Target, chemotaxis protein CheX from Thermotogota: MDVRIINSILKSTVKIFTEAVNMKIEFEKPQIAKELAKGYDLVTLVGFNGSLSGNLVYAFDTQVALSVVQKMMGMPYNQLDELAMSAIGELANMISGNIATNMEQIGKPIDITPPSVILGKEIRVNVDGVILKIITKYEDKTFEVDMVLRE

Starting design, a 68-residue minibinder: MPFEFLDGVKSKNDDDDDLPVSVRIDGDLLFIEVLENPDDDIESVIIEVPLRDKDGKIFIQTITIFFN

This is the structural model for those sequences.
């Protein structure tokens, strides 16, 4: 995988979490994985097409999802309801849009879809493709930012 | 947004209307809620999401959700 694609994801995720969520995040080493994120409660997908095709996947457990929503709204929030799902969908849209901008700058333009937001308990989801998994950390908590490239 | 959701999102595993998912489009968001599975024999569901690009071409995004 082109390292510039990985950097587009990392830079965009840091930028949006800093600017829109006011969270300082860190990444584990990106890995090719056999399975998409599992054990999460709120999973968002944003498809992309163009120079590359696939899906961006953002996966959160309840605790991390609520922390993100509280930061975005500037007030305590304790329900994973439709408003929370909408906020996380907008977050996914902002990160994915920034990835598309960075991808254009490296000569690999893509278009993104609107977000699909999945709410459940310990969800296991699959979409076809090669999985780049990026485990992401906020304090002692984790979430995932994955890119799935359709061959 | 260069893509838009179309009507006709399908949830299928033998076309059973009692699948343990609730699917709804609201504006530029697709909401999928995974309901409690009242039938332990349902192992997965496939969500087919029709989308239209800026040129009017239709694409299907396919998402598989597992219940085991």
């Amino acid at each position: 995988m082109d390292v510039r694609i990985i950097n587009s994801i990392l830079k965009s995720t840091v930028k949006i979490f800093t600017e829109a969520v006011n969270m300082k995040i860190e990444f584990e080493k990106p890995q090719i994985a056999k399975e998409l994120a599992k054990g999460y409660d709120l999973v968002t997908l944003v498809g992309f097409n163009g120079s590359l095709s696939g899906n961006l996947v953002y996966a959160f457990d309840t605790q991390v999802a609520l922390s993100v929503v509280q930061k975005m709204m500037g007030m305590p929030y304790n329900q994973l309801d439709e408003l929370a799902m909408s906020a996380i969908g907008e977050l996914a849209n902002m990160i994915s849009g920034n990835i598309a901008t960075n991808m254009e700058q490296i000569g690999k333009p893509i278009d993104i879809t609107p977000p699909s937001v999945i709410l459940g308990k310990e969800i296991r989801v699959n979409v076809d493709g090669v999985i780049l998994k990026i485990i992401t950390k906020y304090e002692d908590k984790t979430f995932e930012v994955d890119m799935v490239l359709r061959e | 947004m260069p893509f838009e959701f179309l009507d006709g999102v399908k949830s299928k595993n033998d076309d059973d209307d009692d699948l343990p998912v609730s699917v709804r489009i609201d504006g530029d968001l697709l909401f999928i809620e995974v309901l409690e599975n009242p039938d332990d024999d349902i192992e997965s569901v496939i969500i087919e999401v029709p989308l239209r690009d800026k040129d009017g071409k239709i694409f299907i995004q396919t998402i598989t959700i597992f219940f085991n």

The site on CheX comprises the stretch from Asp111 to Val127, neighbouring strand residues such as Leu45, Asn49 and Asn55, and a helical face bearing Glu82, Met85 and Ser86. The binder's third strand pairs with target Pro115, Val117 and Leu119, and its fifth with target Arg124 and Asn126. Its N-terminal loop lies along target Asp111 to Pro115. All structures are computer models, and all binding effects are predicted from them rather than measured. Every mutation is in the binder, and each round starts from the best design so far.

If p.Ile32Arg is engineered into the starting design in round 1, the target is predicted to find it a far looser partner. Ile32, in the third strand, hydrogen-bonds through its backbone to target Val117 and Leu119 and rests its side chain against target Ile118. With arginine, the complex cannot be modelled reliably. A long, charged side chain is probably ill suited to this hydrophobic spot, and Ile32 stays.

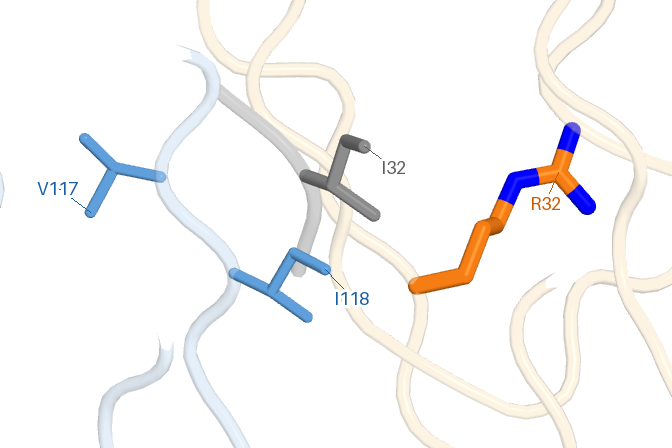
p.Ile32Arg, laid onto the earlier design's pose near target Val117 and Ile118, with the old side chain gray, the new one orange and target residues blue. Throughout, dashed lines are the polar contacts of just the one model drawn; the text goes by what most predictions agree on, which may be fewer bonds.

Introduced in round 2, p.Phe5Ile produces a predicted loss in binding. Phe5, in the N-terminal loop, covers target Pro114 and Pro115, whereas isoleucine reaches only Pro114. Aromatic rings stack well on proline, so the smaller, branched side chain probably covers this surface less well. Phe5 is retained.

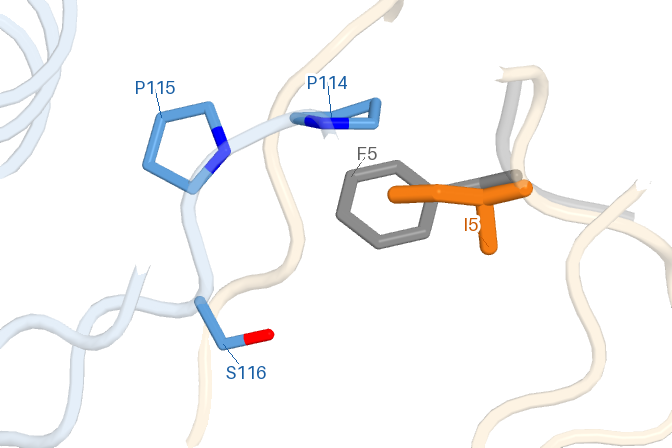
p.Phe5Ile beside target Pro114, Pro115 and Ser116.

In round 3, p.Glu4Arg, p.Phe5Tyr, p.Ile65Met and p.Phe66Met together severely compromise predicted affinity. Tyr5 keeps both target prolines covered and adds hydrogen bonds to their backbone and to target Ser116, while position 4 stays peripheral. Met65 still meets target Ile118, but Met66 loses the contact with target Asn126, and binder Asp26 comes close to the like charge of target Glu82. No single cause is isolated, and the set is discarded despite its extra hydrogen bonds.

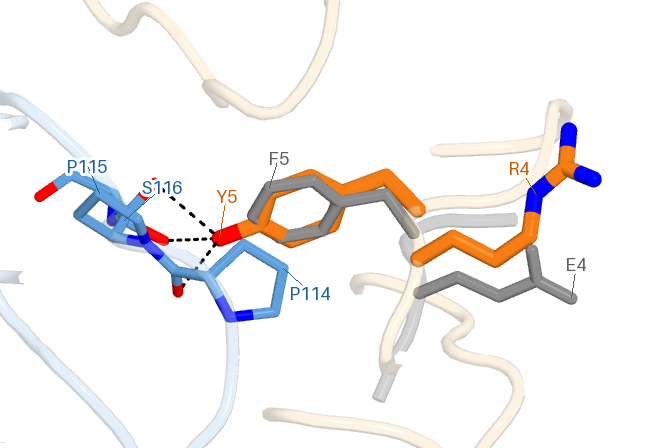
p.Phe5Tyr and p.Glu4Arg near target Pro114, Pro115 and Ser116.

With p.Phe3Met, p.Glu4Ala, p.Leu29Asp and p.Glu33Ala made in round 4, binding is expected to be compromised. Phe3 spans target Asn49, Asp111, Ile112 and Thr113, of which methionine keeps only Asp111. In the third strand, Asp29 holds on to target Pro115 but gives up Leu29's contacts with target Ser86, Gly89 and Val117. Ala33 removes a like-charge pairing with target Glu82, but the lost packing plausibly outweighs any relief. None of these mutations is kept.

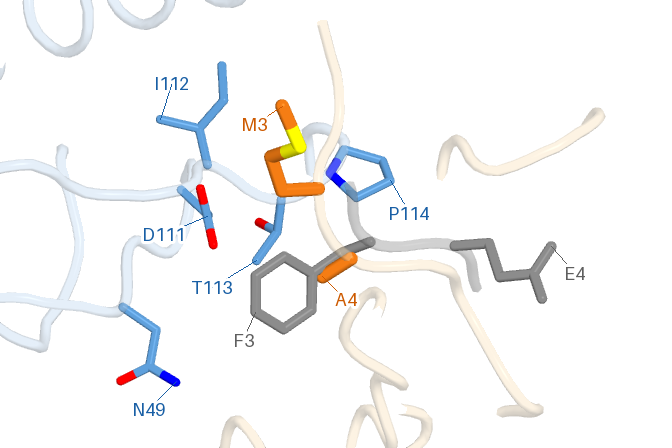
p.Phe3Met and p.Glu4Ala with target Asn49 and Asp111 to Pro114.

Given p.Phe66Glu in round 5, predicted binding stays about level. This fifth-strand position keeps its backbone hydrogen bond and packing with target Arg124 and gains a salt bridge to it. It loses contact with target Asn126, and binder Ile65 parts from target Ile118. The gain and losses may cancel, and the mutation is not adopted.

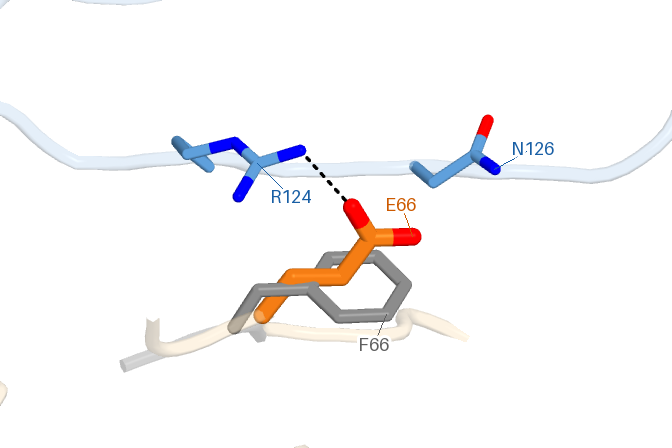
p.Phe66Glu with target Arg124 and Asn126.

If p.Pro2Asp, p.Phe3Val, p.Leu30Val and p.Thr62Met are combined in round 6, the target is predicted to find the binder a looser partner. Asp2 loses proline's contact with target Asp111, and the small Val3 no longer reaches that residue or target Asn49. Val30 preserves the strand pairing, and position 62 still only grazes the target. Reduced coverage by the N-terminal loop is a plausible cause, and the starting design stands.

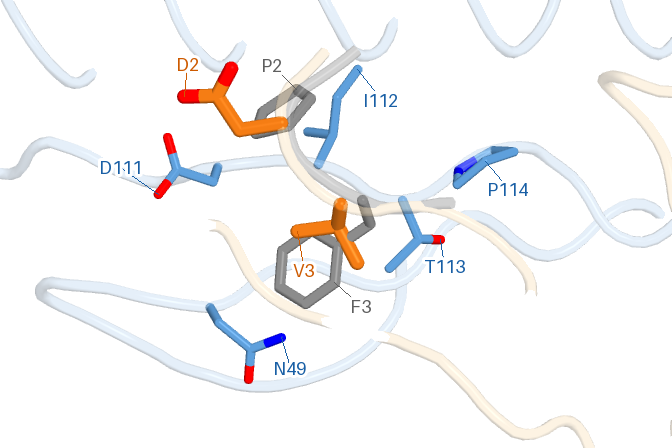
p.Phe3Val and p.Pro2Asp with target Asn49 and Asp111 to Pro114.

Introduced in round 7, p.Met1Ser, p.Glu33Tyr, p.Leu35Tyr and p.Phe66Asp produce a predicted gain in binding. Glu33 sits unfavorably near target Glu82, whereas Tyr33 hydrogen-bonds to that residue and lies against target Met85 and Leu119. Ser1 gives up most of methionine's packing, Tyr35 makes no lasting contact, and Asp66 keeps the backbone bond to target Arg124. Binder Thr64 also settles against target Asn126, and binder Asn68 gains a hydrogen bond with target Arg124. Replacing repulsion with complementary contacts at position 33 is an attractive explanation, but it is not tested alone. All four mutations enter the best design so far.

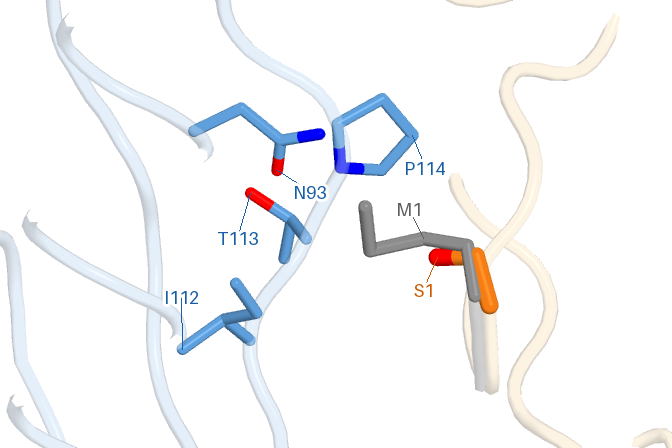
p.Met1Ser near target Asn93, Ile112, Thr113 and Pro114.

In round 8, p.Phe3Lys, p.Ile32Tyr, p.Ile63Tyr and p.Asn68Trp sharply compromise predicted affinity. The original residues engage target Asp111 to Thr113, Ile118, Leu45 and Arg124, respectively, and no reliable binding mode emerges without them. Enlarging residue 32 may again disturb the strand pairing, although any of the other mutations could contribute. The variant is dropped.

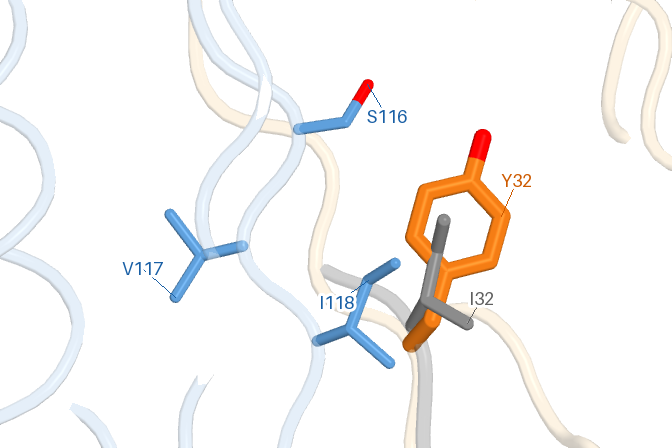
p.Ile32Tyr near target Ser116, Val117 and Ile118.

With p.Phe5Leu, p.Leu29Pro, p.Lys54Gln and p.Phe59Pro made in round 9, binding is likewise expected to be compromised. Leu5 leaves target Pro114, Pro29 no longer reaches target Ser86, and the neutral Gln54 forfeits lysine's salt bridge with target Asp111. Binder Ile63 and Ile65 also lose their hydrophobic partners, target Leu45 and Ile118. Prolines at positions 29 and 59 may distort the binder's strands, since proline lacks a backbone hydrogen-bond donor. The set is not carried forward.

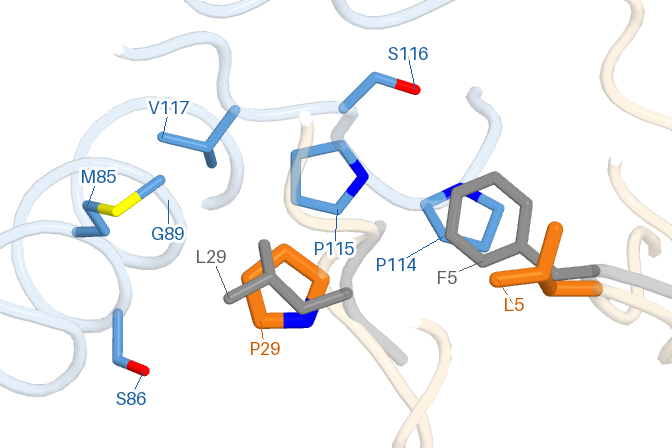
p.Leu29Pro and p.Phe5Leu with target Met85, Ser86, Gly89 and Pro114 to Val117.

Given p.Ile63Leu and p.Thr64Ala in round 10, predicted binding stays roughly level. Leu63 exchanges contact with target Leu45 for glancing contacts around target Ile118 and Val125 to Val127. Ala64 loses side-chain packing against target Asn126 but keeps the backbone bond, and binder Gln61 releases target Asn55. The fifth strand appears to tolerate modest side-chain changes while its pairing holds. Neither mutation is adopted.

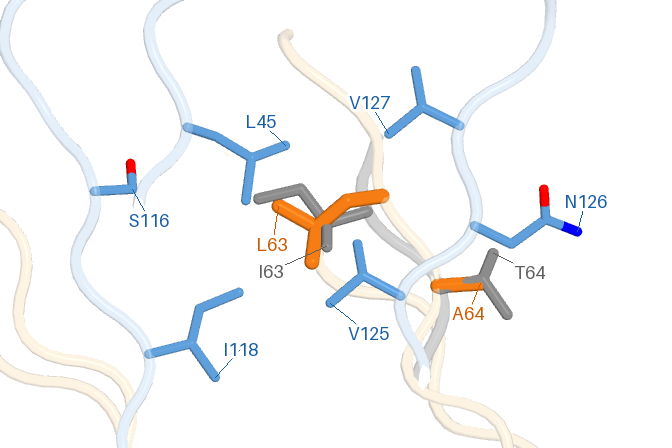
p.Ile63Leu and p.Thr64Ala with target Leu45, Ser116, Ile118 and Val125 to Val127.

If p.Arg24Tyr and p.Gln61Ser are engineered in for round 11, the target is predicted to find the binder an essentially unchanged partner. In the second strand, Tyr24 replaces a salt bridge to target Glu82 with a hydrogen bond, while binder Tyr33 loses its hold on that glutamate. Ser61 no longer bonds to target Asn55. Target Glu82 thus seems to accept different donors, and the Asn55 bond looks dispensable. The best design so far is unaltered.

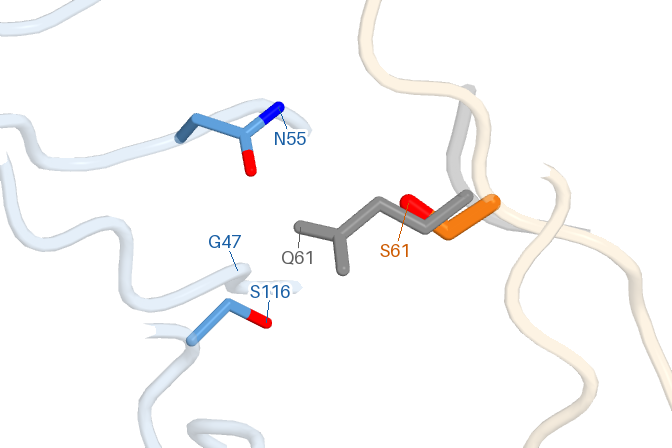
p.Gln61Ser near target Gly47, Asn55 and Ser116.

Introduced in round 12, p.Glu43Lys produces no clear change in predicted binding. Neither side chain at this loop position contacts the target persistently, which probably explains why reversing the charge matters little. Glu43 remains.

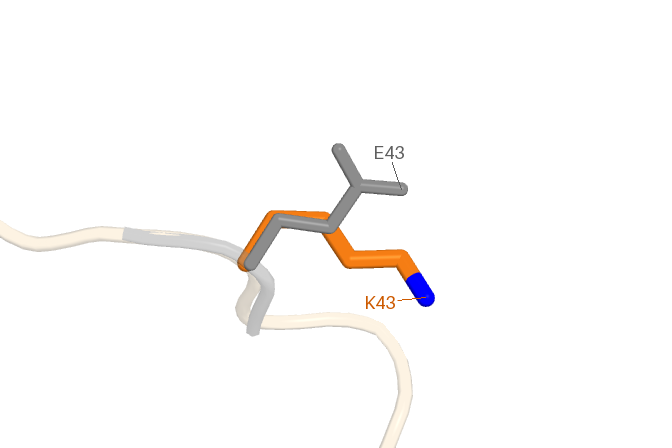
p.Glu43Lys, with no target residue close enough to be drawn.

In round 13, the p.Ser11Val mutation boosts predicted affinity. Position 11 lies in the first strand and has no steady target contact before or after. Binder Asp66 gains a hydrogen bond to target Asn126, but that bond also appears without benefit in rounds 9 and 11, so the contacts do not readily explain the gain. Valine favors strand conformations and may steady the binder's fold. Val11 joins the best design so far.

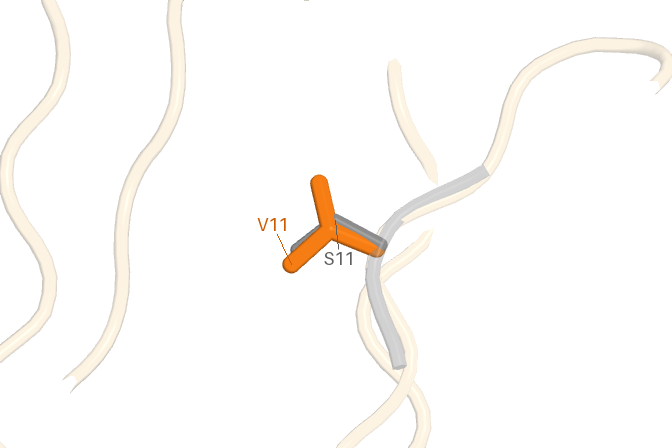
p.Ser11Val, with no target residue near enough to be shown.

With p.Ser1Val, p.Phe31Asp, p.Leu51Tyr and p.Asp66Glu made in round 14, binding is expected to be compromised. In the best design so far, Ser1 hydrogen-bonds to the backbone of target Ile112 and touches target Pro114; valine does neither. Asp31 keeps contact with target Met85 but loses target Glu82, whose charge it could repel. Tyr51 extends to target Pro114, and Glu66 trades a hydrogen bond with target Asn126 for a salt bridge with target Arg124. These additions apparently fail to offset the losses, and the set is rejected.

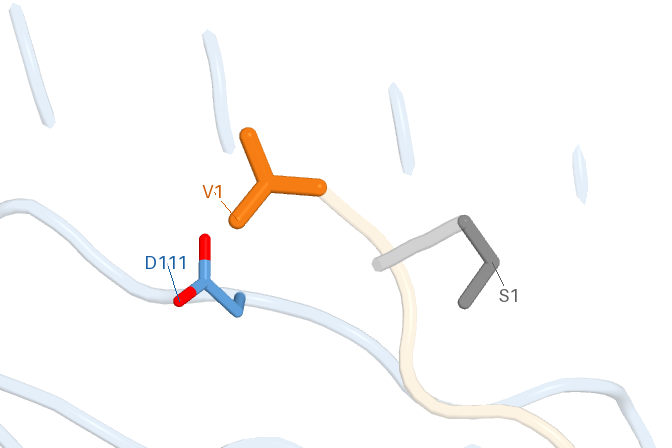
p.Ser1Val near target Asp111, with the old binder laid onto the new pose.

Given p.Phe31Leu, p.Ile32Tyr, p.Tyr33Thr and p.Ile65Arg in round 15, predicted binding drops steeply. Leu31 shifts from target Glu82 toward target Val117, and Thr33 loses tyrosine's hydrogen bond and most of its packing. Arg65 turns from target Ile118 to target Lys121 and Ile123, while binder Thr64 loses its backbone bond to target Asn126. Tyr32 retains isoleucine's contacts here, so it cannot simply be blamed. Weaker helix coverage and a loosened fifth strand may both contribute, and nothing is kept.

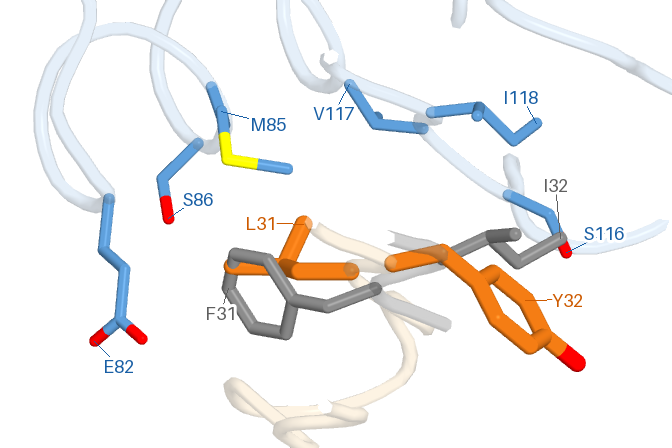
p.Ile32Tyr and p.Phe31Leu with target Glu82, Met85, Ser86 and Ser116 to Ile118.

If p.Pro2Ala and p.Thr62Ile are combined in round 16, the target is predicted to find the binder much the same partner. Ala2 keeps the contact with target Asp111 and adds a backbone hydrogen bond to target Ile112. Ile62, like threonine, only brushes target Asn126 and Val127. The extra bond brings no evident advantage, and the pair is not adopted.

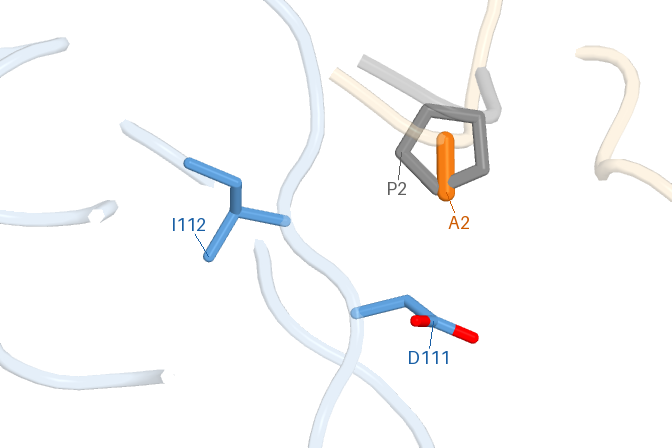
p.Pro2Ala beside target Asp111 and Ile112.

Introduced alone in round 17, p.Pro2Ala produces no net change in predicted binding. Contact with target Asp111 persists, but the backbone bond to target Ile112 does not recur, suggesting that it is marginal. The proline ring appears inessential, although Pro2 stays.

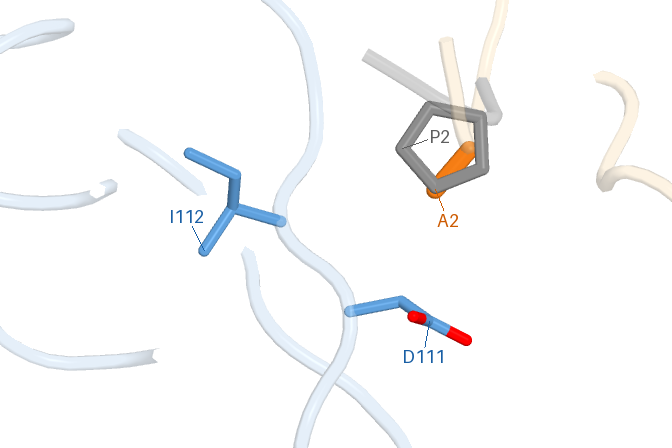
p.Pro2Ala as a single mutation, with target Asp111 and Ile112.

In round 18, p.Asp16Phe and p.Asp39Asn boost predicted affinity. Both positions lie in loops and lack lasting target contacts before and after, so the interface offers no explanation. Removing negative charge from an acidic binder might ease repulsion within it or with the target. Both mutations pass into the best design so far, their separate contributions unknown.

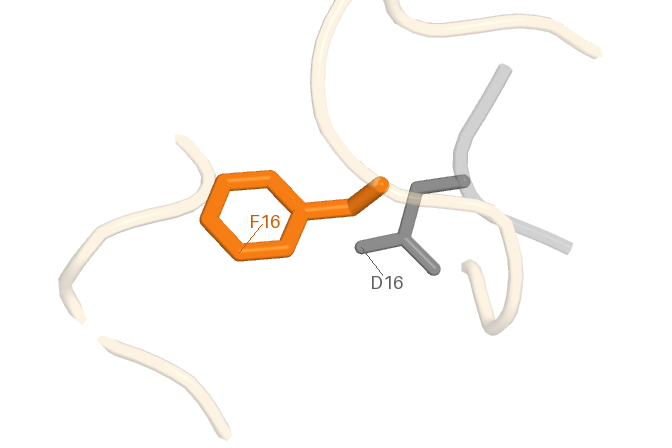
p.Asp16Phe, with no target residue close enough to be drawn.

With p.Glu4Asn, p.Phe31Arg, p.Gln61Asn and p.Asp66Asn made in round 19, binding is expected to be largely untouched. Arg31 preserves packing against target Glu82 and Met85 and hydrogen-bonds to the former's backbone and to target Ser86, which binder Leu29 no longer touches. Asn61 and Asn66 keep the bonds to target Asn55 and Arg124, and Asn4 lies clear of the target. Arginine's long chain apparently can stand in for the ring in this combination, but the set is not adopted.

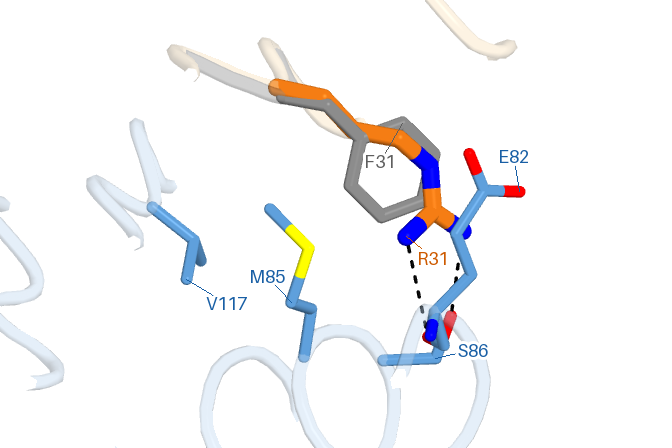
p.Phe31Arg with target Glu82, Met85, Ser86 and Val117.

The best design overall is that of round 18, carrying p.Met1Ser, p.Ser11Val, p.Asp16Phe, p.Glu33Tyr, p.Leu35Tyr, p.Asp39Asn and p.Phe66Asp. It is predicted to bind far better than the starting design, and its interface is modelled with confidence.

Final sequence: SPFEFLDGVKVKNDDFDDLPVSVRIDGDLLFIYVYENPNDDIESVIIEVPLRDKDGKIFIQTITIDFN

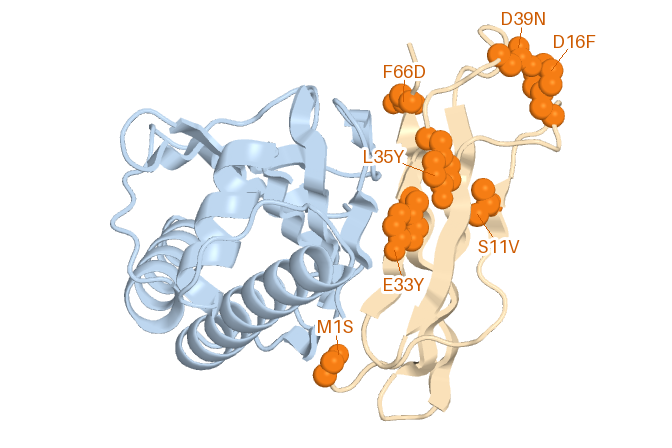
The final complex, with the target pale blue, the binder pale orange and side chains that differ from the start as orange spheres.

The predictions favor a binder that pairs its backbone with CheX along two strands, with residues 30, 32 and 34 against target Pro115 to Leu119, and residues 64 and 66 against target Asn126 and Arg124. They favor isoleucine at position 32, against target Ile118, and a phenylalanine ring at position 5, over the target prolines; both are supported by single mutations. Evidence from combined mutations also favors Phe3 across target Asp111 to Thr113 and hydrophobic Leu29 and Ile65. Toward the target helix, the preference is for a side chain at position 31 large enough to span Glu82 and Met85, and for tyrosine at position 33. Positions 2, 43, 61 to 64 and 66 tolerate some variation, while Val11 and the Phe16 and Asn39 pair help without steadily touching the target.

The models argue against arginine or tyrosine at position 32, acidic residues near target Glu82, smaller side chains at positions 3 and 5, and possibly prolines within the strands. Added hydrogen bonds or salt bridges do not by themselves ensure a predicted gain.